Substitutions in a minibinder against the iron-iron nitrogenase delta chain

The surface this binder covers is a largely helical face of the nitrogenase iron-iron protein delta chain from Clostridium pasteurianum, formed by stretches near both ends of the chain. A tyrosine and several aliphatic side chains make a hydrophobic strip, with polar and charged groups around it.

Target sequence: MEDPSKVQLNQLTDYIMKNCLWQFHSRKWDRERQNEGILTKTKQILLGEEVDLSTPADRCYYADALCLADAYKTEYPWINDMSKDELIQLMQQLKDRIDYVTITGSLNAELTDPRY

Starting binder, 78 residues: LSKEELKKKLRFVVENMIKFGYDKERAEALLSKALATIDSDEKEGRRLAKEIVDEDMRFMRRLLRRRRGGEEEEEEEQ

Here is the predicted structure of the unmutated complex.
């Protein structure tokens, strides 16, 4: 039996990589904070929780999080059947993987740039 | 990018490569060689680091490739 959470993580990661990469890899933003902000709000939306919109950055992250949450519910309806605890853990794993992807891209850019 | 920042990011990348299923022995060998070389020959160390990142990007594309109803990734990996 395959591990269903690994399949689910790969599907959610793949969606971001194919459709949302620029929202997570902008050079003008602190990528770690941006990834956390978008993914935290996506999680809150999927759980039906209230989302903090206090700052302009929060409002920008929220816009991206709404799109992602809607896409996830549409493409991966199994999300609707997950327990709260399972979804929290899956979204943490997703954040970790997106951070890995983001750091890989950042490092590639730095090693390709002739500036030292 | 300082030597210490380069090493830190490279360790993070390799640790995640292993976490997500890259061959542990190969990943550790690549990392060890790059880390040692960065201290003695920064230009060559940066080239080795770039090779690791390129390998990681190829691995990532394989890891995230979608396949409905089959094991298409095995065909491409051969």
């Amino acid at each position: 039996m395959e591990d269903p959470s690994k399949v689910q993580l790969n599907q959610l990661t793949d969606y971001i990589m194919k459709n949302c990469l620029w929202q997570f890899h902008s050079r003008k933003w602190d990528r770690e904070r941006q990834n956390e902000g978008i993914l935290t709000k996506t999680k809150q939306i999927l759980l039906g929780e209230e989302v903090d919109l206090s700052t302009p950055a929060d409002r920008c992250y929220y816009a991206d999080a709404l799109c992602l949450a809607d896409a996830y519910k549409t493409e991966y309806p199994w999300i609707n059947d997950m327990s709260k605890d399972e979804l929290i853990q899956l979204m943490q794993q997703l954040k970790d993987r997106i951070d890995y992807v983001t750091i890989t891209g950042s490092l590639n850019a730095e090693l390709t740039d002739p500036r030292y | 990018l300082s030597k210490e920042e380069l090493k830190k990011k490279l360790r993070f990348v390799v640790e995640n490569m292993i976490k997500f299923g890259y061959d542990k022995e190969r990943a550790e060998a690549l990392l060890s060689k790059a880390l040692a070389t960065i201290d003695s020959d920064e230009k060559e160390g940066r080239r080795l680091a770039k090779e690791i990142v390129d390998e990681d990007m190829r691995f990532m594309r394989r890891l995230l490739r979608r396949r409905r109803g089959g094991e298409e990734e095995e065909e491409e990996e051969q």

At the outset, the binder's first helix lies along target Arg97, Tyr100, Ile103 and Leu107. Its third helix runs from target Leu111 and Asn108, past Thr104 and Tyr100, to Thr13, Asp14 and Met17. All structures and binding outcomes here are computed rather than measured. Each round makes a substitution in the incumbent, the best design so far.

Round 1 tries N16V in the first helix, and predicted affinity falls. Valine touches target Tyr100 as the asparagine does, but binder Phe20 loses target Arg97, and binder Leu64 loses target Thr13 and Met17. A beta-branched side chain may sit poorly in this helix and shift the pose. The starting design stays.

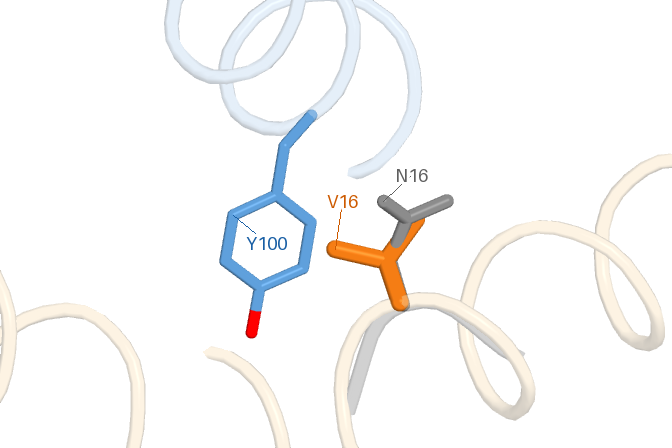
N16V beside target Tyr100, with the old binder laid onto the new pose, the old side chain gray, the new one orange and the target blue. Throughout, dashed lines are the polar contacts of just the one model drawn; some don't hold up in repeat predictions, and the text doesn't count them.

Round 2 makes R67A in the third helix, and predicted affinity rises sharply. The arginine has no steady partner, whereas alanine rests against target Asn10. Binder Leu64 also gains target Asn10 and Asp14, and binder Met60 reaches target Arg97. Removing a long, unengaged side chain probably lets this end of the helix settle closer. R67A is carried forward.

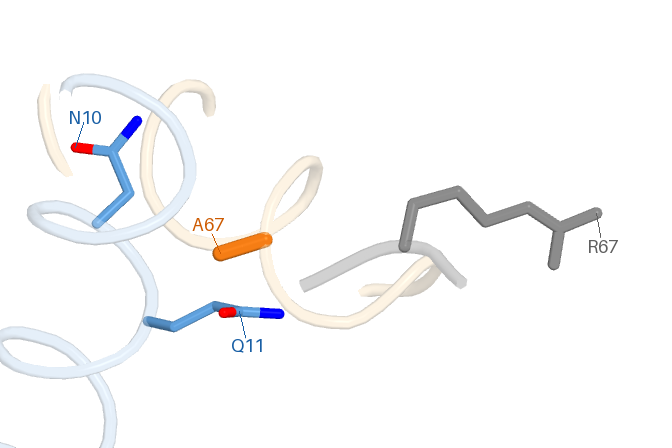
R67A with target Asn10 and Gln11, the old binder superposed on the new pose.

With A67S in round 3, predicted binding is essentially unchanged. Serine keeps the contact with target Asn10, so the site appears to accept another small residue without rewarding the hydroxyl. Alanine is retained.

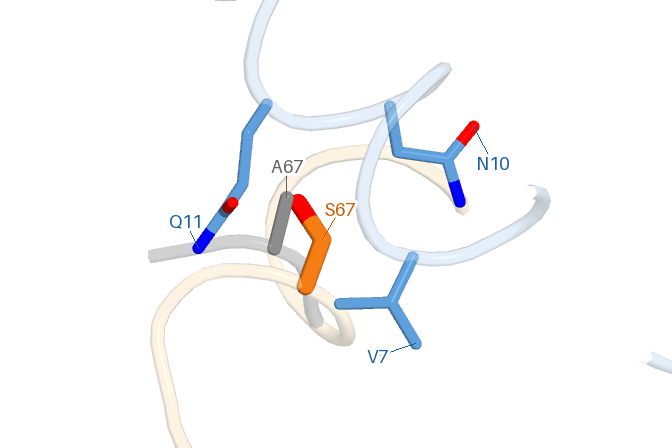
A67S with target Val7, Asn10 and Gln11.

In round 4, M17L in the binder's first helix is computed to be unfavorable. Both side chains only graze target Tyr100, but binder Asp56 loses its hydrogen bond to target Thr104, and binder Lys9 leaves target Ile103. The cost may be indirect, with the branched leucine altering how the binder's helices fit together.

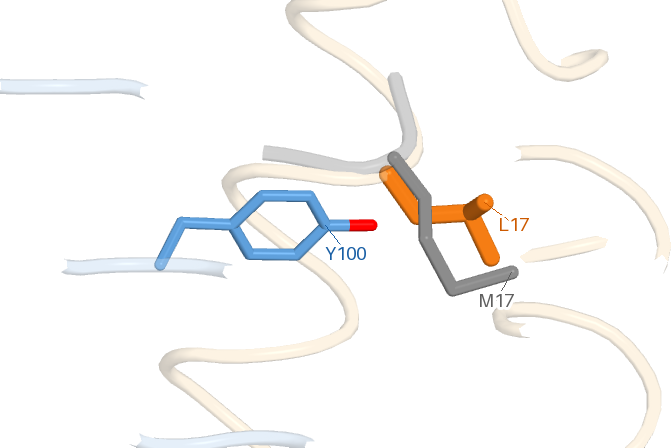
M17L beside target Tyr100.

Round 5 reverses a charge in the binder's acidic tail with E77R, and predicted affinity holds about level. The glutamate has no lasting contact, while the arginine reaches target Trp78. A contact from a presumably mobile tail may be worth little, and the substitution is not kept.

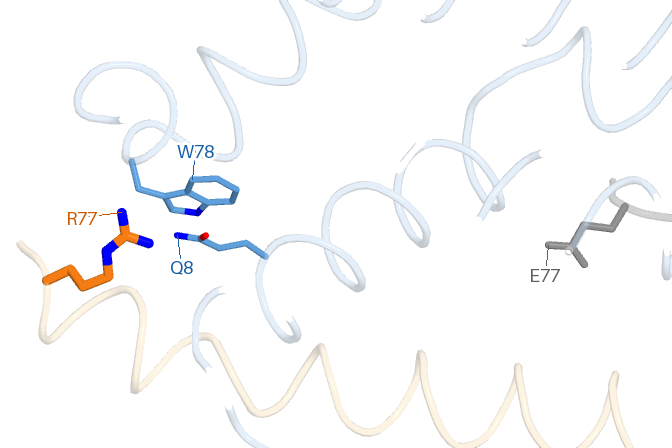
E77R with target Gln8 and Trp78, the old binder overlaid on the new pose.

Round 6 brings K9R to the first helix, and the modelled interface deteriorates. Like lysine, arginine lies across target Ile103 and Leu107, and it adds a hydrogen bond to target Ser106. Binder Met60 loses target Val101, but other contacts form, so the contacts do not readily explain the decline.

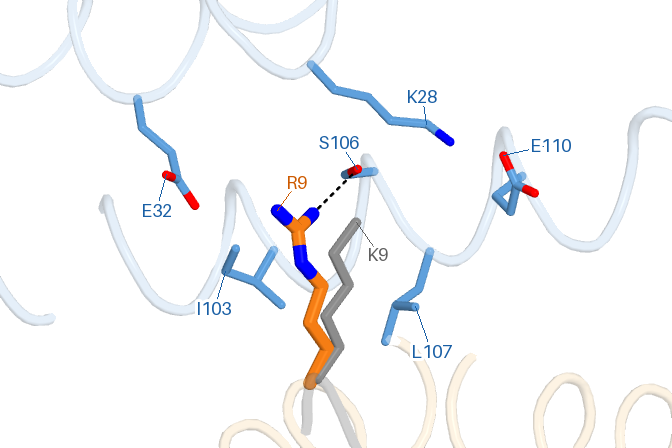
K9R with target Lys28, Glu32, Ile103, Ser106, Leu107 and Glu110.

Round 7 makes the same exchange farther along that helix, K19R, and predicted affinity increases slightly. Arginine preserves the lysine's salt bridge to target Asp96 and also lies against that residue, while binder Phe20 picks up target Leu9. The broad guanidinium group may fit the carboxylate a little better. K19R joins R67A in the incumbent.

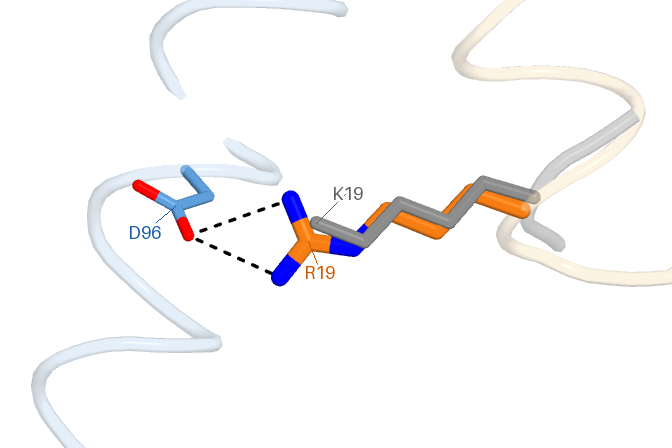
K19R beside target Asp96.

In round 8, R68L in the third helix makes predicted affinity fall steeply. In the incumbent, this arginine forms a salt bridge with target Asp14, despite the nearby positive charge of target Lys18. Leucine touches target Asn10, Gln11 and Asp14 but cannot pair with any of them. Hydrocarbon against this polar patch seems a poor trade for the ion pair.

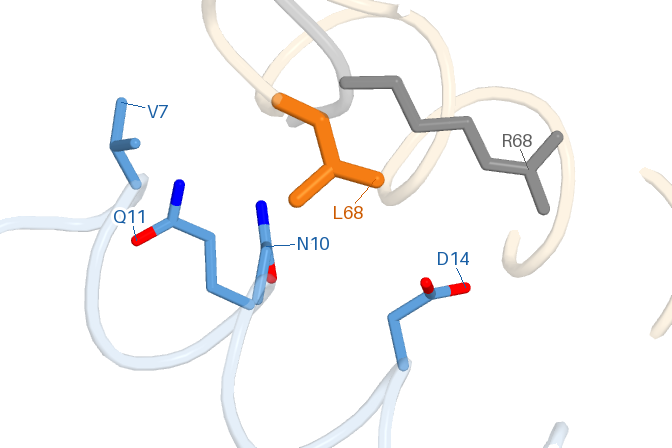
R68L with target Val7, Asn10, Gln11 and Asp14, the old binder superposed on the new pose.

Round 9 puts F20D into the first helix, and the modelled interface improves slightly. The ring's contacts with target Leu9, Arg97 and Tyr100 give way to a salt bridge with Arg97. Matching that charge apparently outweighs both the lost packing and the loss of binder Arg19's bridge to target Asp96. The incumbent becomes K19R+F20D+R67A.

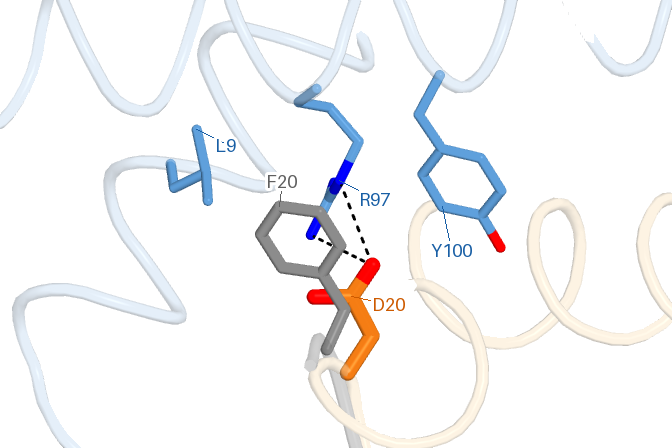
F20D with target Leu9, Arg97 and Tyr100.

Round 10 tests D56S in the third helix, leaving predicted binding about the same. Aspartate sits against target Tyr100 and Thr104 and hydrogen bonds to both, while serine keeps only the bond to Tyr100. New contacts from the first helix may make up the difference. Aspartate stays.

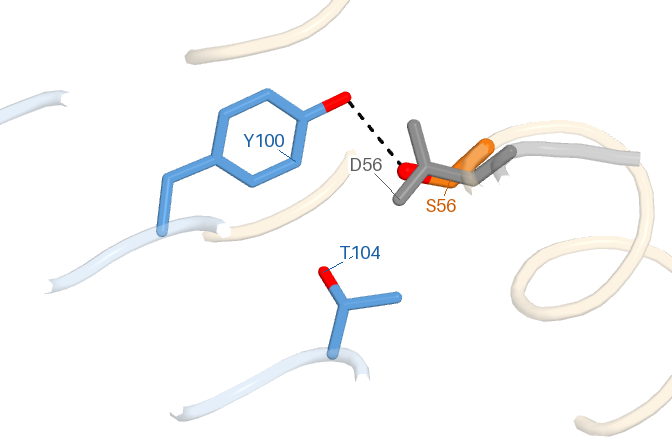
D56S with target Tyr100 and Thr104.

E75Q, in round 11, is computed to be roughly neutral. Neither glutamate nor glutamine engages the target steadily from this tail position, which fits the lack of an effect. The incumbent stands.

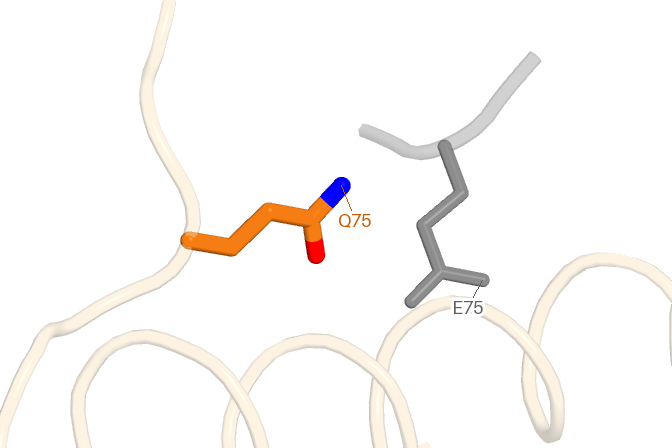
E75Q, with the old binder overlaid on the new pose and no target residue near enough to draw.

Round 12 returns an aromatic ring to the first helix with D20Y, and predicted affinity decreases. Tyrosine lies against target Arg97 and Tyr100, much as the original phenylalanine does, and the salt bridge disappears. Together with round 9, this suggests that target Arg97 is better met by a carboxylate than by a ring.

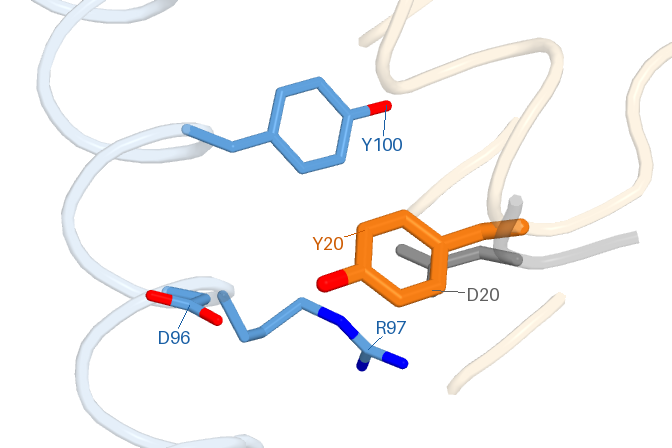
D20Y with target Asp96, Arg97 and Tyr100.

Round 13 introduces N16I, and predicted binding is greatly reduced. Isoleucine still meets target Tyr100, but in the third helix binder Arg46 loses its hydrogen bond to the backbone of target Glu110, and binder Ala49 and Met60 part from target Leu111 and Arg97, respectively. As with valine, a branched hydrophobic residue here seems to disturb the fit at a distance.

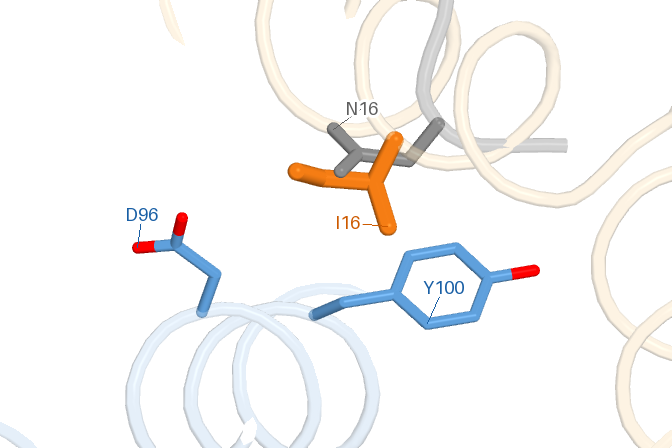
N16I with target Asp96 and Tyr100.

With A67Y in round 14, the modelled interface deteriorates. Tyrosine keeps target Asn10, reaches Val7 and hydrogen bonds to Glu2, but gives up the alanine's contact and backbone hydrogen bond with target Gln11. With alanine and serine faring better than arginine or tyrosine, small size looks like the useful property here.

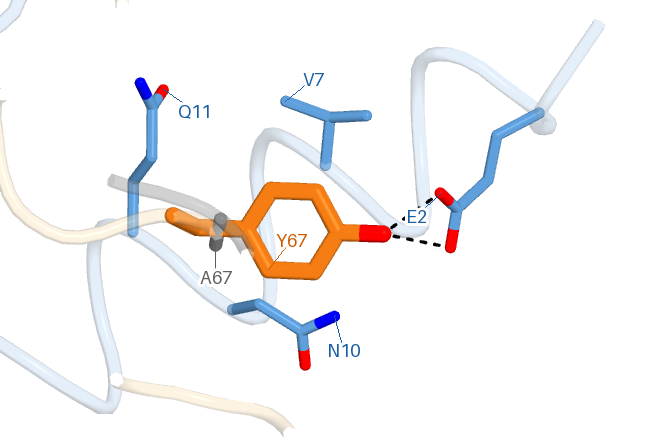
A67Y with target Glu2, Val7, Asn10 and Gln11.

Round 15 tries D56N, and predicted affinity scarcely moves. Asparagine remains against target Tyr100 and hydrogen bonded to it, but lets go of target Thr104. Aspartate is retained, although its charge appears dispensable, since what all three residues tried here share is the bond to the tyrosine.

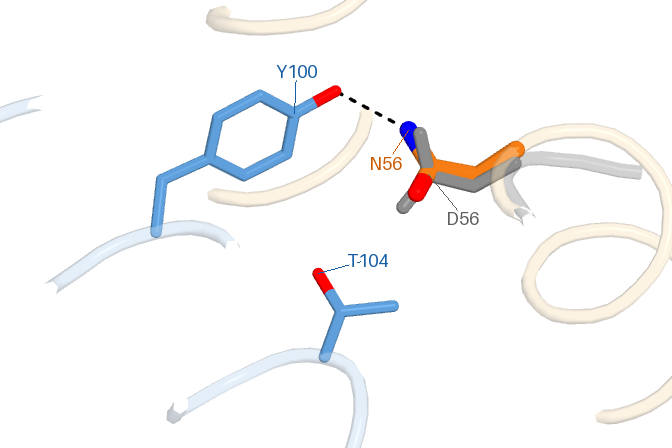
D56N with target Tyr100 and Thr104.

In round 16, F12W in the first helix is computed to be unfavorable. The larger ring touches the same target residues, Tyr100 and Ile103, while binder Lys9 slips off target Ile103 and binder Asp56 loses its packing against target Thr104. The indole may crowd a site that phenylalanine already fills.

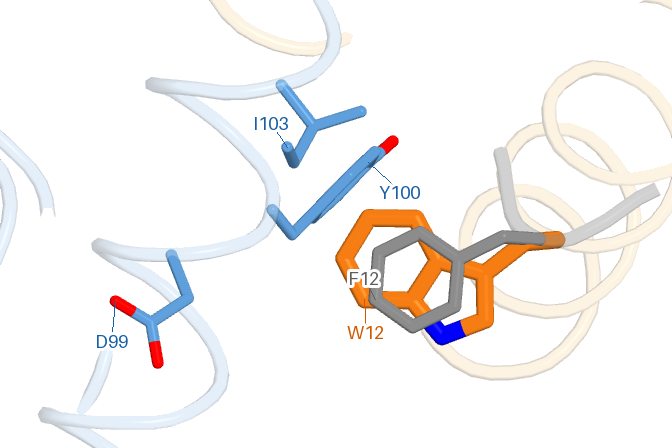
F12W with target Asp99, Tyr100 and Ile103.

Round 17 repeats N16V on the current incumbent, and predicted affinity falls markedly. Contact with target Tyr100 again survives, while binder Asp56 sits less closely against target Thr104 and binder Leu64 loses target Met17. A penalty in two backgrounds strengthens the case for asparagine, though the local contacts do not reveal the cause.

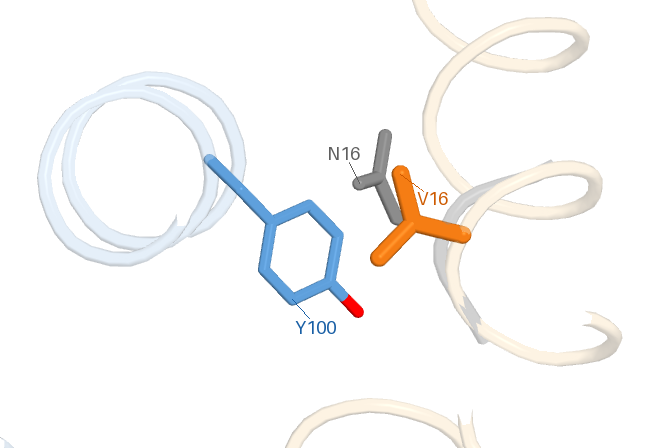
N16V beside target Tyr100.

Round 18 makes L10M in the first helix, and predicted binding is effectively unchanged. Either side chain only brushes target Leu107, so this position seems peripheral to the interface. Leucine stays.

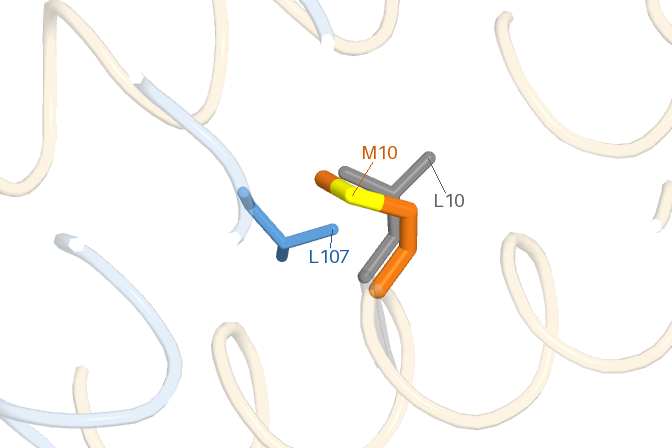
L10M beside target Leu107.

The best design overall is K19R+F20D+R67A, with a confidently modelled interface and predicted binding far better than that of the starting binder.

Final sequence: LSKEELKKKLRFVVENMIRDGYDKERAEALLSKALATIDSDEKEGRRLAKEIVDEDMRFMRRLLRRARGGEEEEEEEQ

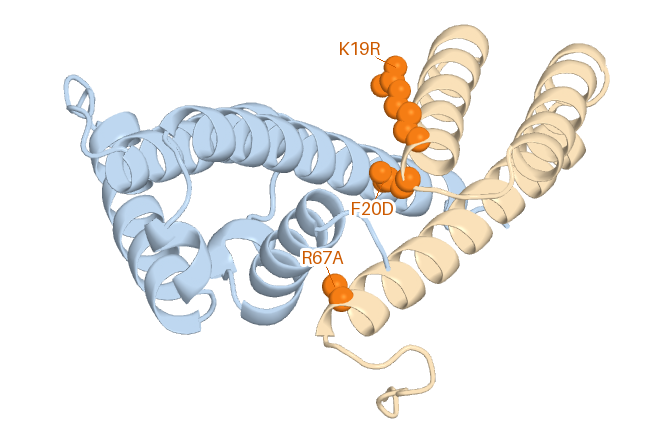
The final complex, with the target pale blue, the binder pale orange and the side chains of K19R+F20D+R67A as orange spheres.

The predictions favor a binder that covers the target's hydrophobic strip, from Tyr100 to Leu111, with moderately sized side chains. Binder Lys9, Phe12 and Asn16 do this from the first helix, and Ala49, Val53 and Met60 from the third. Hydrogen bonds line the strip, from binder Arg46 to the backbone of target Glu110, from binder Lys50 to target Asn108, and from binder position 56, where aspartate, asparagine and serine serve about equally, to target Tyr100.

Around the strip, the models prefer matched charges and a close approach. That means aspartate at binder position 20 facing target Arg97, arginine at 68 facing target Asp14, and a small residue at 67, the site of the largest gain, with binder Leu64 seated beside it on the target's N-terminal helix. The case for binder Arg19 is weaker, because its gain is slight and its salt bridge is absent from the final model. The predictions argue against valine or isoleucine at binder position 16, leucine at 68, bulk at 67 and aromatic rings at 20, and even the conservative K9R, F12W and M17L are computed to be unfavorable. The tail substitutions tried offer no predicted benefit.